User: The target is an addiction module toxin from Streptococcus.

Target sequence: MRLEEYEIALARVVFHDKSGSKIRPILVIRHSDNAVFALSVTSQYQSKSVSIRQKYFRILDWVEAGLKKPSWVDTITVLKFRANTLKDLRVIGELTQRDKIRFVKFYKEAFKEKDS

Starting nanobody sequence: EVQLVESGGGLVQAGGSLRLSCAASGRTDDILAVGWFRQAPGKERTFVARILLILGFTYYADSVKGRFTISRDNAKNTVYLQMNSLKPEDTAIYYCAANTSPRLTTEYDYWGQGTQVTVSS

Co-folded model of the target and the binder:
Amino acid sequence: MRLEEYEIALARVVFHDKSGSKIRPILVIRHSDNAVFALSVTSQYQSKSVSIRQKYFRILDWVEAGLKKPSWVDTITVLKFRANTLKDLRVIGELTQRDKIRFVKFYKEAFKEKDS
Amino acid sequence: EVQLVESGGGLVQAGGSLRLSCAASGRTDDILAVGWFRQAPGKERTFVARILLILGFTYYADSVKGRFTISRDNAKNTVYLQMNSLKPEDTAIYYCAANTSPRLTTEYDYWGQGTQVTVSS
């Protein structure tokens, strides 16, 4: 499977209590022969605390990116998909050019270190 | 588990250059970021540079911008710090560190033993 950075894909995610799984969108941020690294995409923004919402990147062009609802990228937790689970990933779109530019700036600022 | 080994330190005249290496072994697929830090005698350890192995973003302390470059060689599991236009103020023990947490943060889980850089005037 070929996955490119900034693509939006659907992935099967197992519930924390292991009662089942569901299909959720993810944003691809790195790929290699062995693995894909991604961030969760969610429409569940309003239910989060103020501090958590500050780490959520708003996708402006979500329709053009292939999403069904206004959506945010959760930059807190990196998901890793090994080669044996890549078959469960299906590309549905890609961030628009303006959202790629916005995402790069947002993500770089989120992990900036202080100069001391 | 991840192990990090620095090399490339030494004595150099002001204005000179050195290239530090940080070789990673063990579960290197779990490394999300690598940073360089330095500690001068009697001072606290300070940030020098960081590379996110996701997306390849680089970050530098203001004191080294334009003089130092962080880079990686995926084939060798090695991250480099190219240090140009060295000043006596750059004298320190240099440490590399790795973040393997699924929460990508500015904290680092694994640290090397350090390599001494001494810049003489």

Advisor: The structures are predictions, and the binding verdicts are computed from their interfaces rather than measured.

User: The first step is p.Leu55Phe, numbering sequentially along each chain. Binder Leu55, in CDR2, rests against the target's Glu5, Ile29 and Tyr107. Is the change deleterious to binding?

Advisor: No, it is predicted to be neutral. Phe55 keeps target Ile29 and Tyr107 and trades Glu5 for Phe103, while binder Arg50 gains packing against target Glu113. Either large hydrophobic side chain seems to serve. The starting design remains the template, the best design so far, on which each change is made.

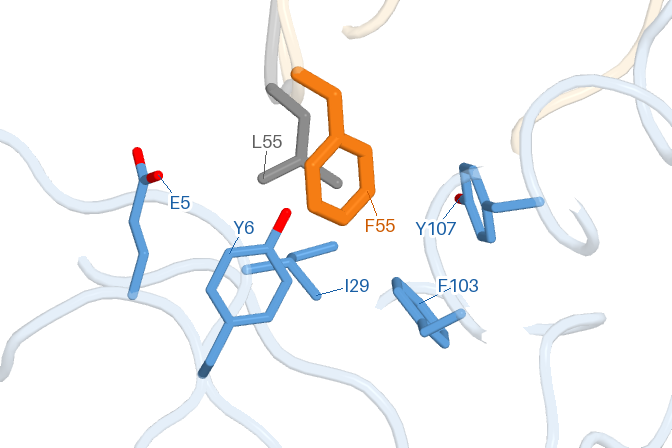
The p.Leu55Phe change near target Glu5, Ile29, Phe103 and Tyr107, with the old side chain gray, the new one orange and target residues blue. These views use one predicted model apiece and draw its polar contacts as dashes; the text goes by what most predictions agree on, which may be fewer bonds.

User: In CDR3, binder Tyr108 only grazes target Glu113. Determine whether binding rises after p.Tyr108Ile.

Advisor: No, predicted binding falls. The variant cannot be placed reliably on the target, and such a marginal original contact does not explain why. The template keeps Tyr108.

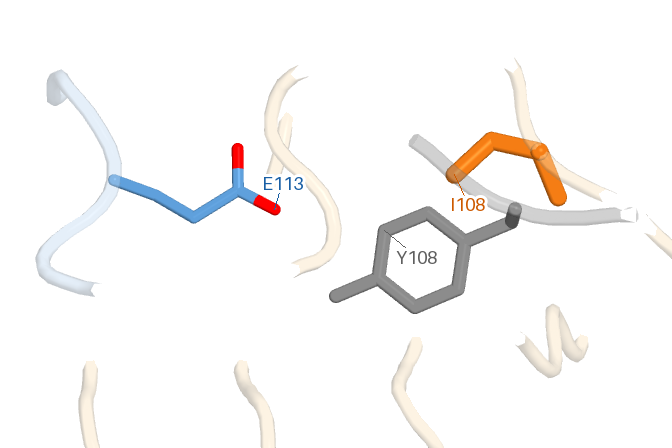
The p.Tyr108Ile variant laid onto the earlier design's pose, beside target Glu113.

User: Binder Phe57, in CDR2, lies against Val104, Tyr107 and Lys108 on a target helix. Does p.Phe57Ile weaken or strengthen the association?

Advisor: It does neither in the predictions. Ile57 still meets target Tyr107 and Lys108 but not Val104, and binder Asp30 loses its salt bridge to target Arg82. A smaller hydrophobic group apparently covers enough of the helix. The template is unchanged.

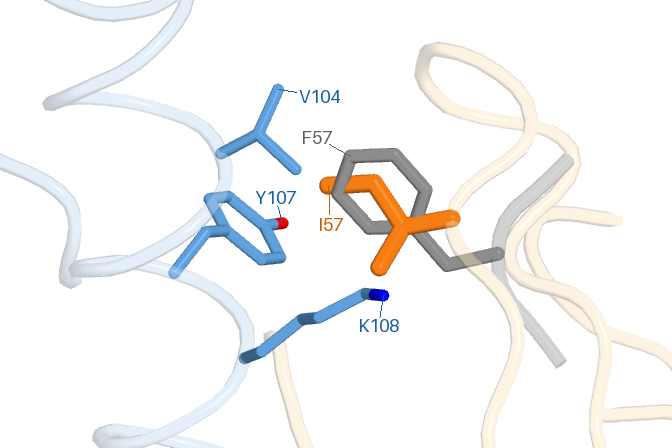
The p.Phe57Ile change with target Val104, Tyr107 and Lys108.

User: Back to binder Tyr108 and its faint contact with target Glu113. Should I worry that p.Tyr108Arg might wreck binding?

Advisor: No, it seems to leave predicted binding alone. Arg108 finds no lasting partner on the target, and the bridge from binder Asp30 to target Arg82 drops out. Tyrosine is evidently dispensable, so isoleucine's trouble may lie in how its branched shape fits the loop. The change is not kept.

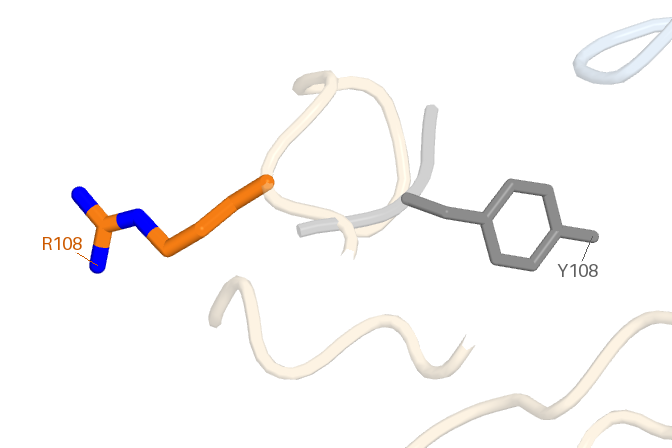
The p.Tyr108Arg change, with the old binder laid onto the new pose.

User: Binder Ile54, in CDR2, contacts target Ile29, Arg30 and Val78. How would you characterise the impact of p.Ile54Tyr on the bound state?

Advisor: The modelled bound state is about as stable as before. Tyr54 sits against target Arg30 and Phe37, while binder Leu32 leaves Phe37 and binder Asp30 loses its bridge to target Arg82. The ring's new contact may offset the losses. Ile54 stays.

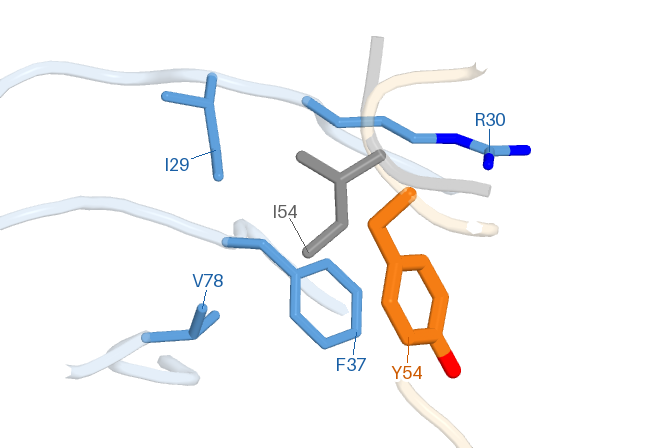
The p.Ile54Tyr change among target Ile29, Arg30, Phe37 and Val78.

User: Binder Thr58, also in CDR2, just brushes target Lys108. Might p.Thr58Tyr be expected to bind more poorly?

Advisor: No; similar binding is expected. Tyr58 hardly reaches that lysine either, although binder Ile54 picks up target Phe37. The added ring probably lies mostly outside the interface, and the template stays as it is.

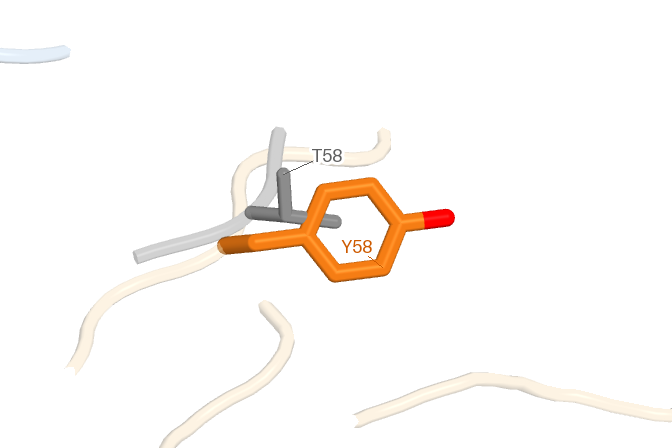
The p.Thr58Tyr change, with no target residue close enough to be drawn.

User: Binder Leu52, in CDR2, makes only glancing contact with target Phe111. Is p.Leu52Ile deleterious to binding?

Advisor: No; it is predicted to be advantageous. Ile52 settles against target Phe111, although binder Asp30 and Leu32 lose their respective contacts with target Arg82 and Phe37. Isoleucine is the same size as leucine but branches nearer the backbone, which may bring its hydrophobic surface closer to the ring. This variant becomes the template.

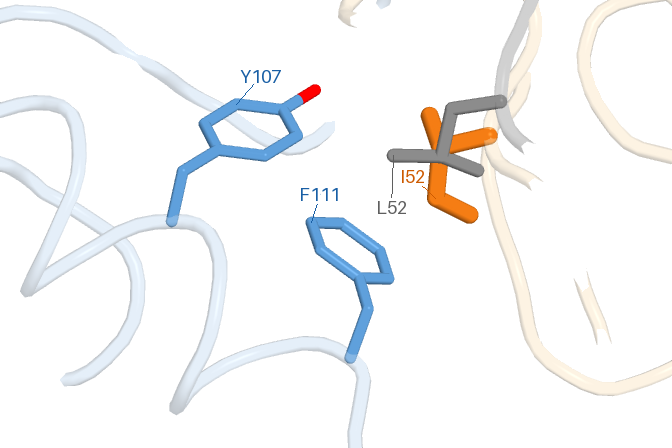
The p.Leu52Ile change beside target Tyr107 and Phe111.

User: In CDR3, binder Leu104 touches target Tyr107 and Phe111 and forms a backbone-to-backbone hydrogen bond with target Ile76. Determine whether binding rises after p.Leu104Met.

Advisor: Yes, predicted binding rises. Met104 retains the hydrogen bond and the Phe111 contact but gives up Tyr107, and binder Thr106 now reaches target Phe111 too. The flexible, unbranched methionine may let CDR3 fit more closely around that ring. The template now carries Ile52 and Met104.

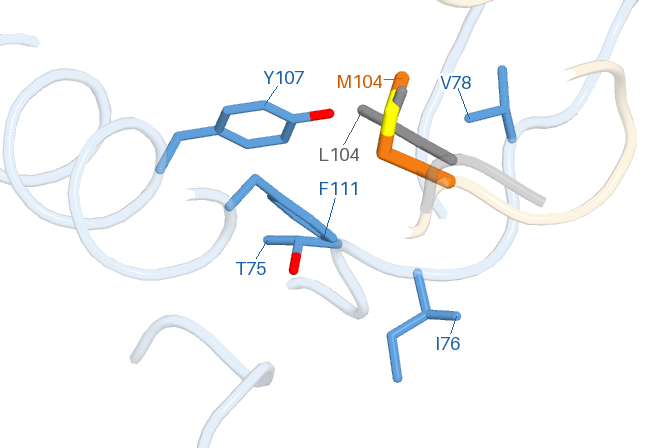
The p.Leu104Met change with target Ile76, Val78, Tyr107 and Phe111.

User: Binder Leu53, in CDR2, hydrogen-bonds through its backbone to target Arg30. Does p.Leu53Tyr weaken or strengthen the association?

Advisor: It weakens the predicted association. Tyr53 loses the bond and only skims that arginine, while Phe47 in the binder's framework gains contact with target Asp115. Since the bond comes from the main chain, the bulky ring perhaps acts by shifting the loop. Leu53 stays.

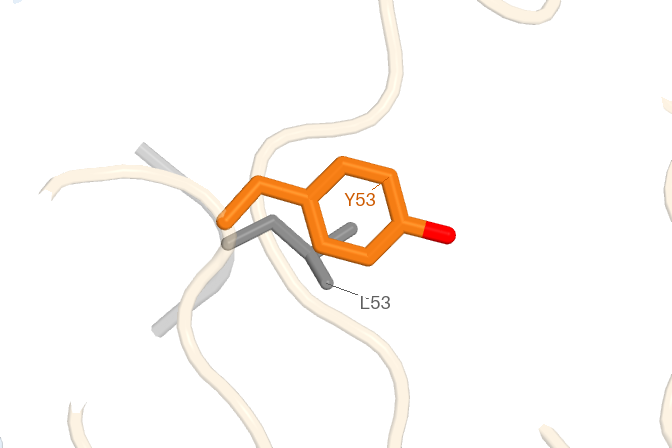
A close-up of the binder's p.Leu53Tyr change.

User: Binder Pro102, in CDR3, shares a backbone-to-backbone hydrogen bond with target Val78. Should I worry that p.Pro102Phe might wreck binding?

Advisor: Binding is predicted to worsen, yes. The bond survives, and binder Arg103 and Met104 even gain contacts with target Ile76 and Val78 respectively, so the contacts do not explain the decline. Proline's rigidity may help hold the loop in shape. The template keeps it.

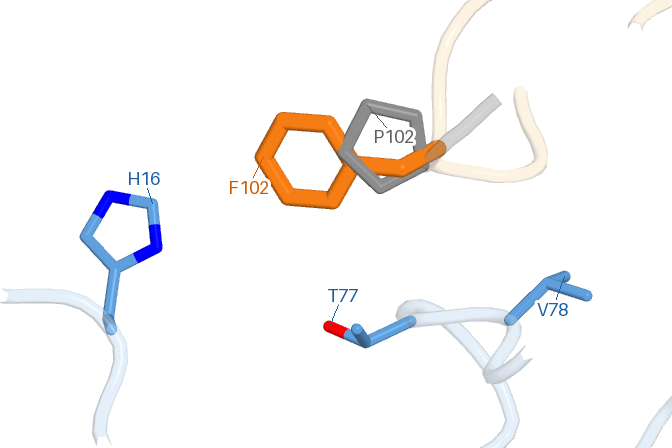
The p.Pro102Phe change near target His16, Thr77 and Val78.

User: Binder Tyr59, in CDR2, hydrogen-bonds to the backbone of target Lys108 and lies against Lys108, Phe111 and Lys112. How would you characterise the impact of p.Tyr59Gly on the bound state?

Advisor: The modelled bound state is greatly destabilised, and no trustworthy arrangement of the complex emerges. Glycine removes both the ring and its hydroxyl, which probably costs packing and hydrogen bonding at once, and it may loosen the backbone too. Tyr59 is retained.

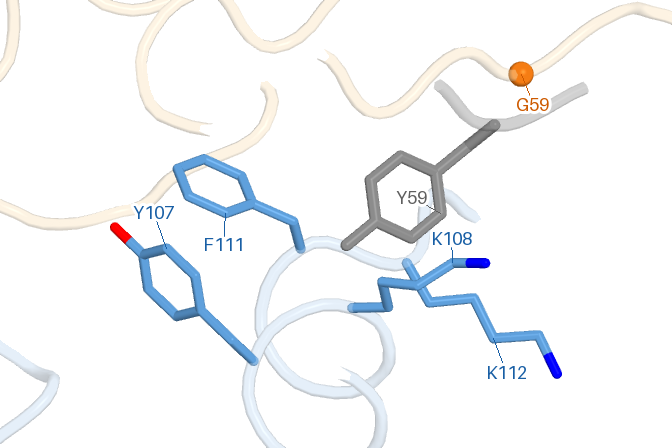
The p.Tyr59Gly change with target Tyr107, Lys108, Phe111 and Lys112.

User: The next step, p.Tyr59Trp, replaces the same tyrosine, with those same contacts. Might this variant be expected to bind more poorly?

Advisor: Yes, poorer binding is expected. Trp59 still bonds to the backbone of target Lys108 and touches Lys108 and Lys112, but it loses Phe111. Binder Ile54 gains contact with target Arg30. The drop is smaller than with glycine, suggesting that tryptophan does part of the job while tyrosine fits better beside Phe111. The template is unchanged.

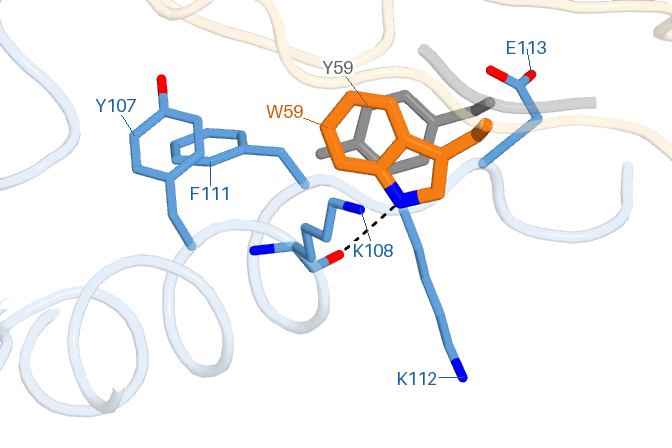
The p.Tyr59Trp change with target Tyr107, Lys108, Phe111, Lys112 and Glu113.

User: Binder Phe57 still rests on target Val104, Tyr107 and Lys108. Is p.Phe57Trp deleterious to binding?

Advisor: No; it is computed to be advantageous. Trp57 keeps those partners and extends to target Phe111. Its larger ring system probably spans more of the helix than phenylalanine or isoleucine can.

Neighbouring contacts shift as well. Binder Ile52, which in the template's model leans on target Tyr107, returns to Phe111. The backbone of binder Ile54 bonds to target Arg30, binder Met104 replaces Leu32 against target Val78, and binder Arg50 loses packing against target Glu113. Trp57 joins Ile52 and Met104 in the template.

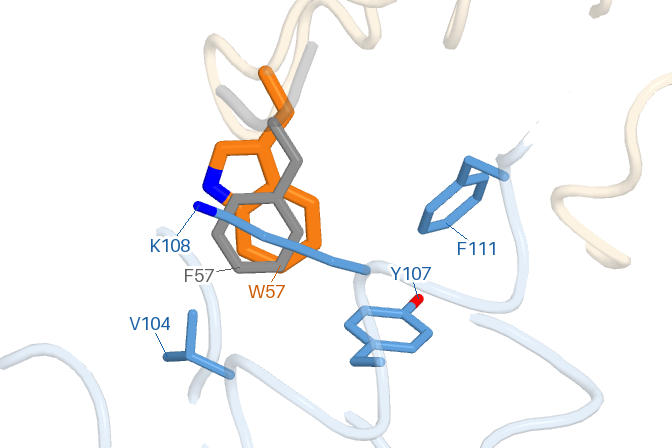
The p.Phe57Trp change with target Val104, Tyr107, Lys108 and Phe111.

User: Binder Arg103, in CDR3, lightly brushes target Ile76 and Thr77. Determine whether binding rises after p.Arg103Gly.

Advisor: No, predicted binding falls sharply. Gly103 makes faint contact with target Ile76, Thr77 and Val78, and binder Ile54 gains contact with Val78, none of which explains so large a loss. Glycine may make the loop too mobile between binder Pro102 and Met104, which both engage the target. Arg103 stays.

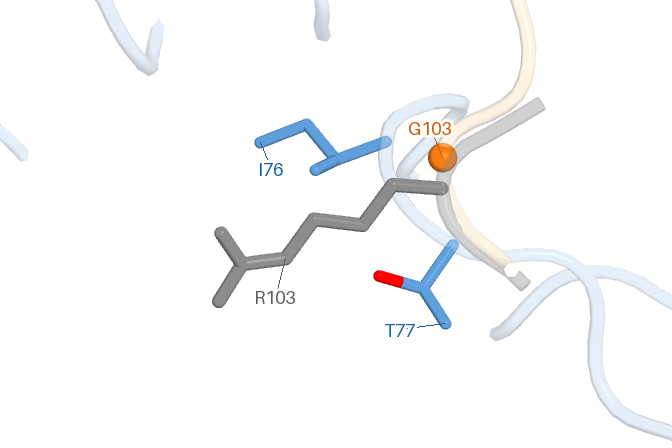
The p.Arg103Gly change beside target Ile76 and Thr77.

User: In this template, binder Pro102 rests on target Thr77 as well as bonding to the backbone of Val78. Does p.Pro102Gln weaken or strengthen the association?

Advisor: It is predicted to weaken it. Gln102 preserves the bond but loses the Thr77 contact, while binder Asp29 gains a salt bridge to target Arg82. An aromatic and a polar replacement both fall short with the bond intact, suggesting that proline's shape and stiffness matter. The change is dropped.

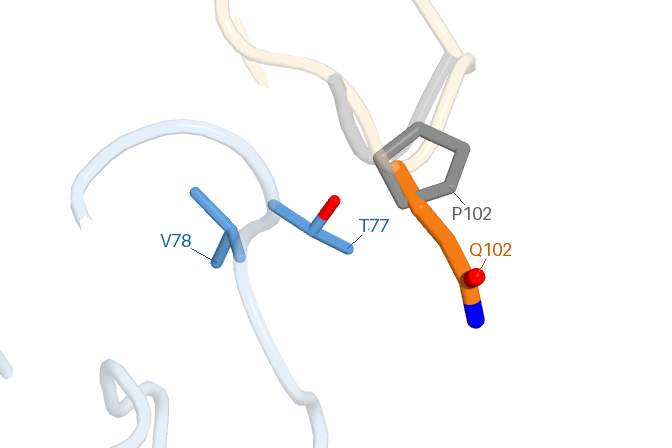
The p.Pro102Gln change beside target Thr77 and Val78.

User: Binder Leu55 now nestles against target Ile29, Tyr107 and Phe111. Should I worry that p.Leu55Ala might wreck binding?

Advisor: Yes, in that binding is predicted to worsen. Ala55 loses those contacts and merely grazes target Arg30. The backbone bond to that arginine passes from binder Ile54 to Leu53, Ile54 meets target Val78, and binder Asp29 forms a salt bridge with target Lys80. A methyl group is probably too small for a patch that leucine or phenylalanine can cover. The template keeps Leu55.

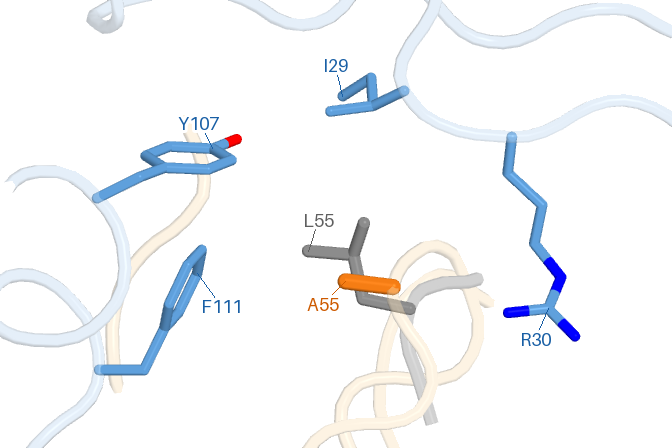
The p.Leu55Ala change with target Ile29, Arg30, Tyr107 and Phe111.

User: Take that same leucine, against target Ile29, Tyr107 and Phe111. How would you characterise the impact of p.Leu55Pro on the bound state?

Advisor: The bound state is predicted to be severely destabilised. There is no dependable placement from which to read new contacts. Proline lacks leucine's reach and also restricts the backbone, so it may distort CDR2 as well as leaving the patch uncovered. Leu55 stays.

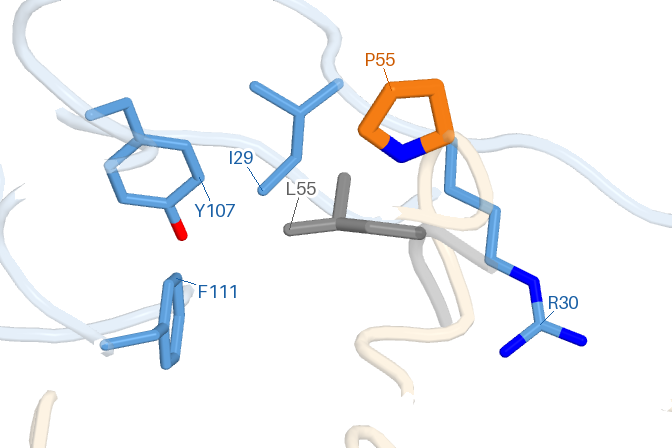
The p.Leu55Pro change with target Ile29, Arg30, Tyr107 and Phe111.

User: Which design comes out best overall?

Advisor: The template carrying p.Leu52Ile, p.Phe57Trp and p.Leu104Met. It is predicted to bind far better than the starting nanobody, and its interface is modelled with confidence.

Its sequence: EVQLVESGGGLVQAGGSLRLSCAASGRTDDILAVGWFRQAPGKERTFVARIILILGWTYYADSVKGRFTISRDNAKNTVYLQMNSLKPEDTAIYYCAANTSPRMTTEYDYWGQGTQVTVSS

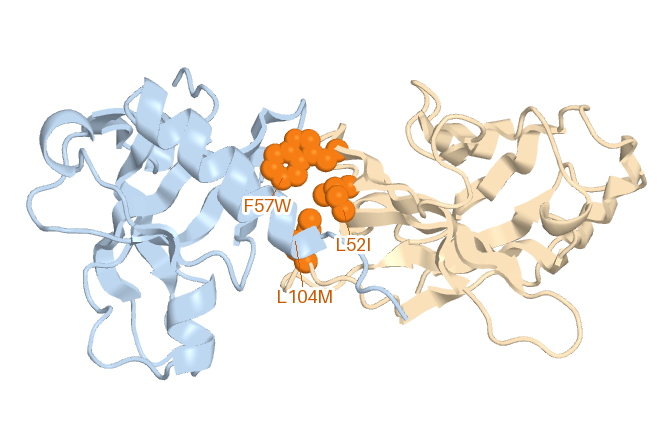
The whole final complex, with the target pale blue, the binder pale orange and the side chains that differ from the start as orange spheres.

User: What does this target want from a binder?

Advisor: The predictions favor close hydrophobic coverage of the target helix bearing Val104, Tyr107, Lys108 and especially Phe111, where every retained change adds a contact, directly or through a neighbour. On the binder, that means isoleucine at 52, a large hydrophobic residue such as leucine or phenylalanine at 55, tryptophan at 57, hydrogen-bonding tyrosine at 59 and flexible methionine at 104, supported by Thr106.

Around this core, binder Arg50 bonds to the backbone of target Phe111 and pairs with Glu113, though no step tests it. Binder Pro102 and Arg103 are favored beside the target's Ile76 to Val78 loop, and binder Leu53 fares better than tyrosine. Binder positions 54 and 58 accept tyrosine without benefit, and the starting CDR1 salt bridges appear dispensable.

The predictions disfavor glycine at binder positions 59 and 103, proline or alanine at 55, tryptophan at 59, phenylalanine or glutamine at 102, and isoleucine at 108. Even a side chain that scarcely meets the target can matter to predicted binding, perhaps by shaping the loop that does.